# Side-chain changes in an antibody against a CopG domain protein

The target was a bacterial protein containing a ribbon-helix-helix CopG domain, and the binder was an antibody Fv.

Target sequence: MMAMMEGRCYERHDFQVLVLQEFGKRRPRSPEETKRLQEEYLRLLEEIPRMWEEFVEKHKNIYERFGYLDVVVHDDLRVERKKLQRGRPKEEKSKSYRITVRLDDELYELLQKYCQTKNMSESEAVRQLISELKWKRF

Starting antibody: VH: QVQLQESGPGLVKPSQTLSLTCSFSGFSLTTNKFIAGWIRQPSGKGLEWLAHIWWDGITYYNPSLKSRLTISKDTSKNQVSLKITSVTAADTAVYFCARINPFSQGFASWGQGTLVTVSS VL: DIQMTQSTSSLSASVGDRVTITCRASQSIWDRLNWYQQKPGKAVKLLIYWAAILQSGVPSRFSGSGSGTDYTLTISSLQQEDFATYFCQQFNNLPLTFGQGTKLEIK

The site combined a helical surface bearing nonpolar side chains (F23, L37, Y41, L42, L45) with an arginine-rich loop running from R26 to S30. Antibody residues are labelled heavy or light and numbered sequentially along each chain; unlabelled residues belong to the target.

All structures and binding effects came from computation, not experiment. Each mutant was compared with its parent, the best design up to that point.

## Heavy I58S and light I53V

Heavy I58 only grazed Q16, whereas light I53 lay against P28, R29, S30 and P31. Shortening both was predicted to impair binding, and the mutant could not be placed reliably on the target. Lost packing at light 53 was a plausible cause, although the changes were not separated.

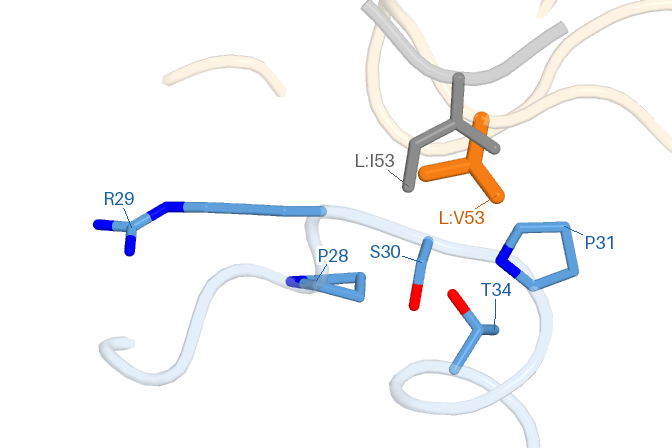
Light I53V beside P28 to P31 and T34, with the old side chain gray, the new one orange and target residues blue. In every panel, a dashed line is a polar contact in that particular model; the text follows the consensus of the predictions, so the two can differ.

## Light A52D and light L54V

Light A52 had no stable contact, and light L54 just brushed P31. Predicted binding was improved, making this mutant the parent. In a shifted pose, light D52 formed a salt bridge with R27 and light W50 gained a backbone hydrogen bond to the same arginine, while light V54 made no lasting contact. A carboxylate beside the basic loop offered the likeliest explanation, though either change could have contributed.

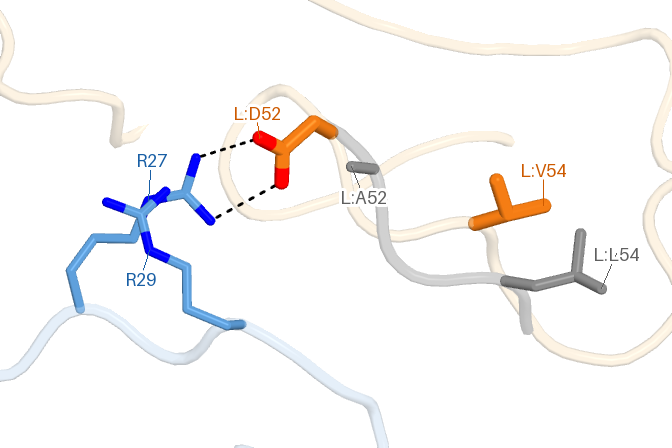
Light A52D and light L54V, shown with R27 and R29.

## Heavy F103N

Heavy F103, in CDR-H3, nestled among F23, P28, L37, Q38 and Y41. With asparagine there, predicted binding was greatly reduced. No dependable pose emerged, probably because a small polar amide could not replace a ring in these largely nonpolar surroundings.

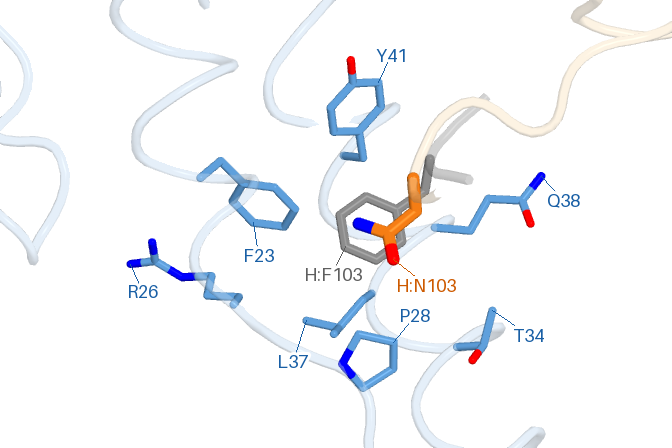
Heavy F103N among F23, P28, L37, Q38 and Y41.

## Light R32Q

Light R32, in CDR-L1, donated a hydrogen bond to the backbone of G24. The glutamine mutant was predicted to bind much more weakly, and its placement was uncertain. Glutamine can also donate hydrogen bonds, which suggested that arginine's reach or charge mattered.

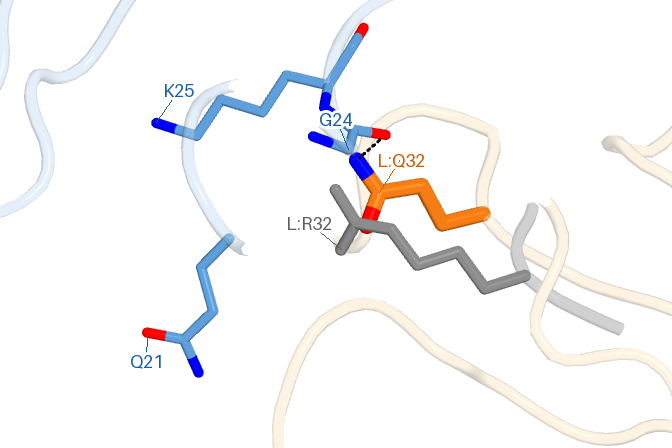
Light R32Q near Q21, G24 and K25.

## Heavy T30S and heavy W55L

Heavy T30 made no persistent contact, while heavy W55 rested on L42. Together the changes were predicted to be beneficial, and both were carried forward. Heavy S30 was likewise uninvolved, and heavy L55 only skimmed L42, so the contacts did not explain the gain.

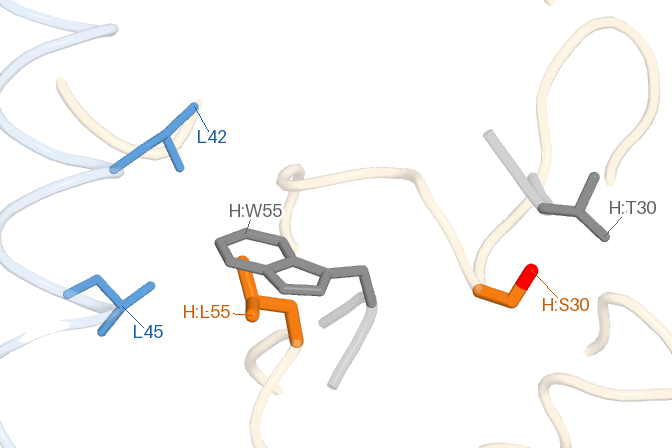
Heavy W55L and heavy T30S, shown with L42 and L45.

## Heavy D56W

Heavy D56 made marginal contact with Q16. Tryptophan left predicted binding essentially unchanged, and the parent was retained. The new ring lay against E46, showing that added packing need not bring a net benefit.

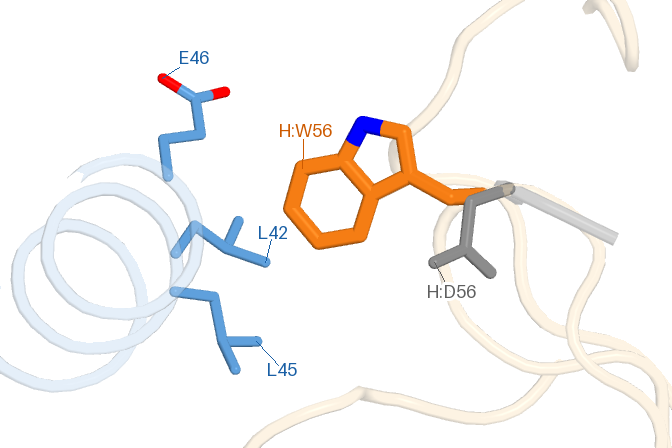
Heavy D56W near L42, L45 and E46, with the parent overlaid on the new pose.

## Heavy F103M and light R32K

Heavy F103 occupied its nonpolar niche, and light R32 touched M2 as well as bonding to G24. These conservative changes were predicted to impair binding. Heavy M103 kept most of the ring's neighbours but lost P28, and light K32 held no steady contact.

The pose shifted, adding hydrogen bonds from heavy D56 to Q16 and light Y49 to T34, but parting heavy W54 from L45, heavy P102 from L42 and light W30 from M2. Preserving hydrophobicity and charge was apparently insufficient, although the cost could not be assigned to either change.

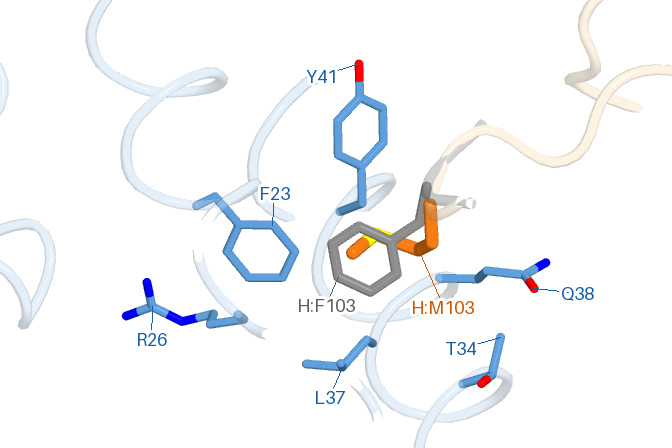
Heavy F103M among F23, L37, Q38 and Y41, with the parent overlaid on the new pose.

## Heavy N101G and light W30D

Heavy N101 scarcely reached Q38, and light W30 leaned on M2. The pair was predicted to be roughly neutral and was not kept. Neither new residue engaged the target consistently, but the pose moved and light Y49 gained a hydrogen bond to T34. The lost packing was perhaps minor, or offset by this bond.

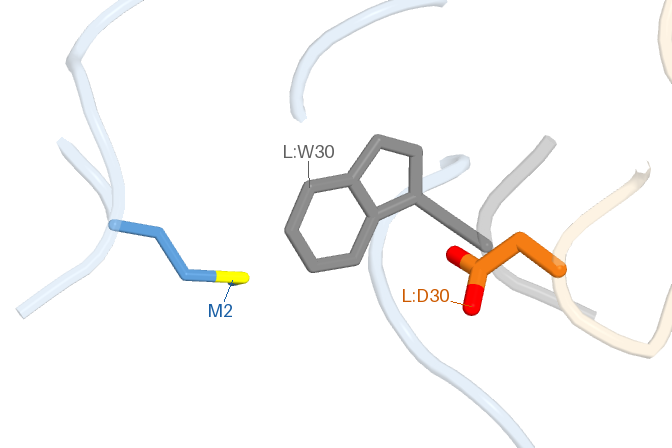
Light W30D beside M2.

## Light Y49I and light W50Y

Light Y49, a framework residue, contacted T34. Light W50 covered R27 and P28 and made a backbone hydrogen bond to R27. Replacing both sharply reduced predicted binding and left no reliable pose. The smaller side chains may have fitted the loop and adjoining helix poorly.

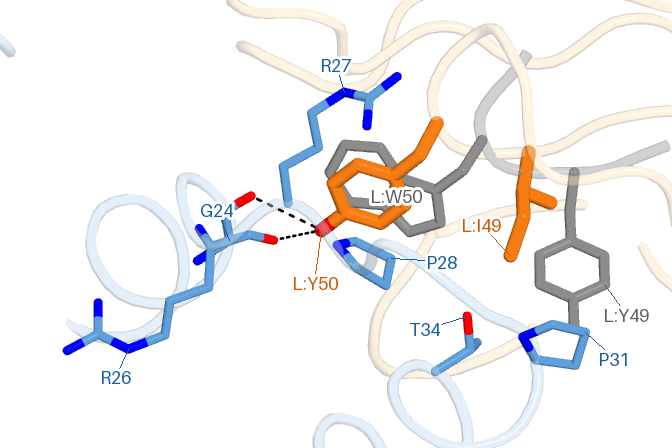
Light W50Y and light Y49I near R27, P28 and T34.

## Light D31N

Light D31 lay against R27 and formed a salt bridge with it. Asparagine was predicted to be strongly deleterious, with no well-defined complex. Because the change removed the charge while nearly preserving shape, it pointed to the importance of the ion pair.

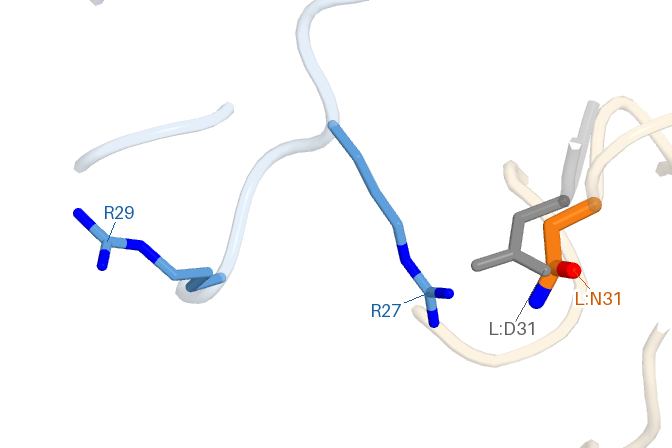
Light D31N beside R27 and R29.

## Heavy Y60R and light R32A

Heavy Y60 lightly touched H13, while light R32 engaged M2 and G24. This mutant was predicted to bind far more weakly and could not be positioned with confidence. Loss of the light-chain arginine fitted the earlier glutamine result, but heavy Y60R may have added to the cost.

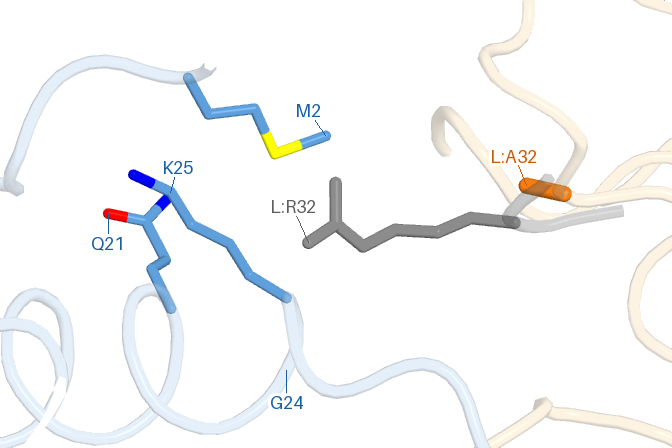
Light R32A near M2, Q21, G24 and K25.

## Heavy W54F

Heavy W54, in CDR-H2, sat against Y41 and L45. The phenylalanine mutant was predicted to bind more tightly and became the parent. Heavy F54 kept L45 and exchanged Y41 for L20, while heavy Y60 gained a hydrogen bond to the H13 backbone. The smaller ring may have let CDR-H2 settle against the helix bearing H13 and L20.

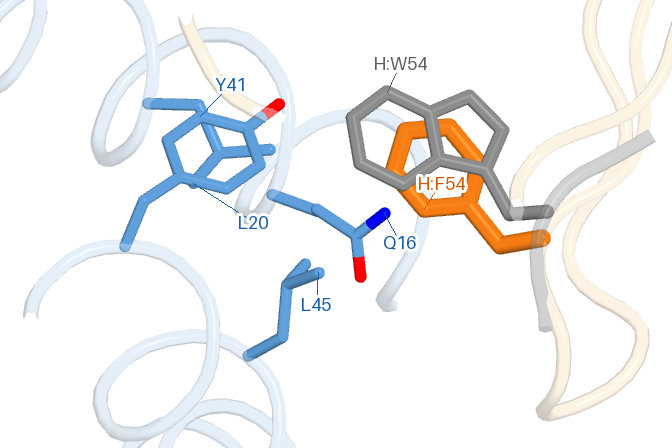
Heavy W54F among Q16, L20, Y41 and L45.

## Heavy K33P and heavy I58F

Heavy K33 touched L42 and paired with the charge of E46; heavy I58 by now rested on R12 and H13. The changes were predicted to impair binding severely. Heavy P33 retained L42 without the salt bridge, and heavy F58 retained only H13. Heavy F103 picked up R26, but heavy F54 lost L20 and heavy Y60 lost its bond to H13. The missing charge, proline's backbone constraint or the bulkier ring could each have been responsible.

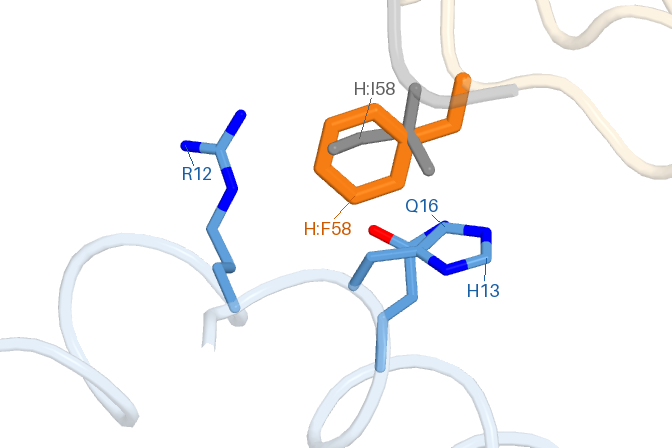
Heavy I58F near R12, H13 and Q16.

## Light R32E and light Y49R

Light R32 contacted M2 and G24, and light Y49 lay against T34. Predicted binding was greatly reduced, and the pose was unresolved. Glutamate could not donate arginine's hydrogen bond, and a new positive charge near the basic loop may also have been unfavorable.

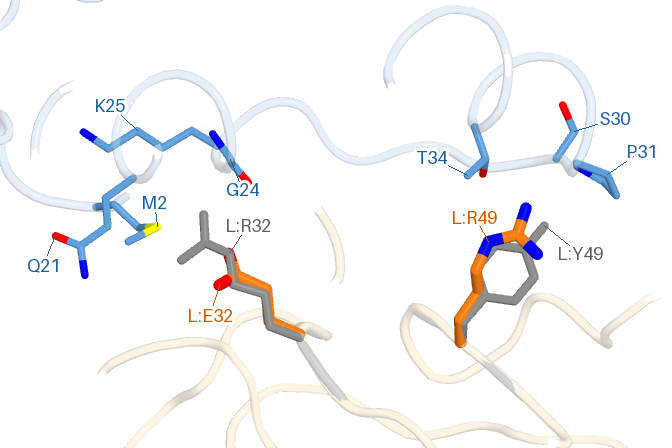
Light R32E and light Y49R near M2, G24 and T34, with the mutant overlaid on the parent's pose.

## Light W30F and light I53W

Light W30 touched M1 and M2, while light I53 lay along P28 to P31. The pair was predicted to be highly deleterious and gave no trustworthy pose. Since light W30 had been replaced in a neutral mutant, crowding by tryptophan at light 53 was the likelier, though unproven, cause.

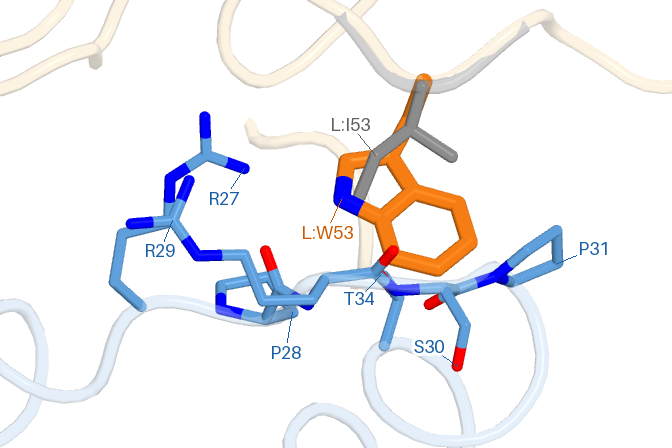
Light I53W beside R27 to P31 and T34, with the mutant overlaid on the parent's pose.

## The resulting antibody

The best design carried heavy T30S, heavy W54F, heavy W55L, light A52D and light L54V. It was predicted to bind much more tightly than the starting antibody, with a confidently modelled interface.

Final antibody: VH: QVQLQESGPGLVKPSQTLSLTCSFSGFSLSTNKFIAGWIRQPSGKGLEWLAHIFLDGITYYNPSLKSRLTISKDTSKNQVSLKITSVTAADTAVYFCARINPFSQGFASWGQGTLVTVSS VL: DIQMTQSTSSLSASVGDRVTITCRASQSIWDRLNWYQQKPGKAVKLLIYWADIVQSGVPSRFSGSGSGTDYTLTISSLQQEDFATYFCQQFNNLPLTFGQGTKLEIK

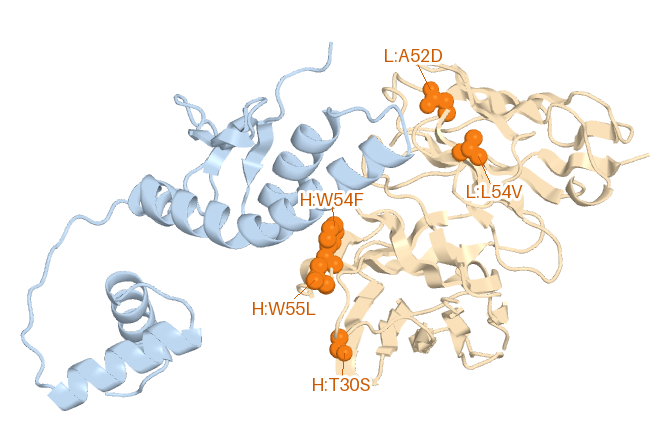
The final complex, with the target pale blue, the antibody pale orange and the changed side chains as orange spheres.

## What the predictions favored

At the basic loop, the predictions favored carboxylates at light 31 and 52, both of which finally paired with R27 and R29. Light Y49, light W50 and light I53 supplied the surrounding packing, though these were changed only in double mutants. Arginine was preferred at light 32, where it reached the G24 backbone; every mutant lacking it had weaker predicted binding.

On the helices, the favored arrangement placed phenylalanine at heavy 103 and heavy 54 against nonpolar surface, with heavy P102 packed alongside. Heavy K33 paired with E46, and heavy I58 and heavy Y60 met the region around H13.

The predictions argued against neutralizing light D31, putting a small polar residue at heavy 103 and, less certainly, resizing light I53 or removing heavy K33. Fit appeared to matter more than bulk: tryptophan brought no gain at heavy 56, and the best design had smaller hydrophobic residues in its place at heavy 54 and 55.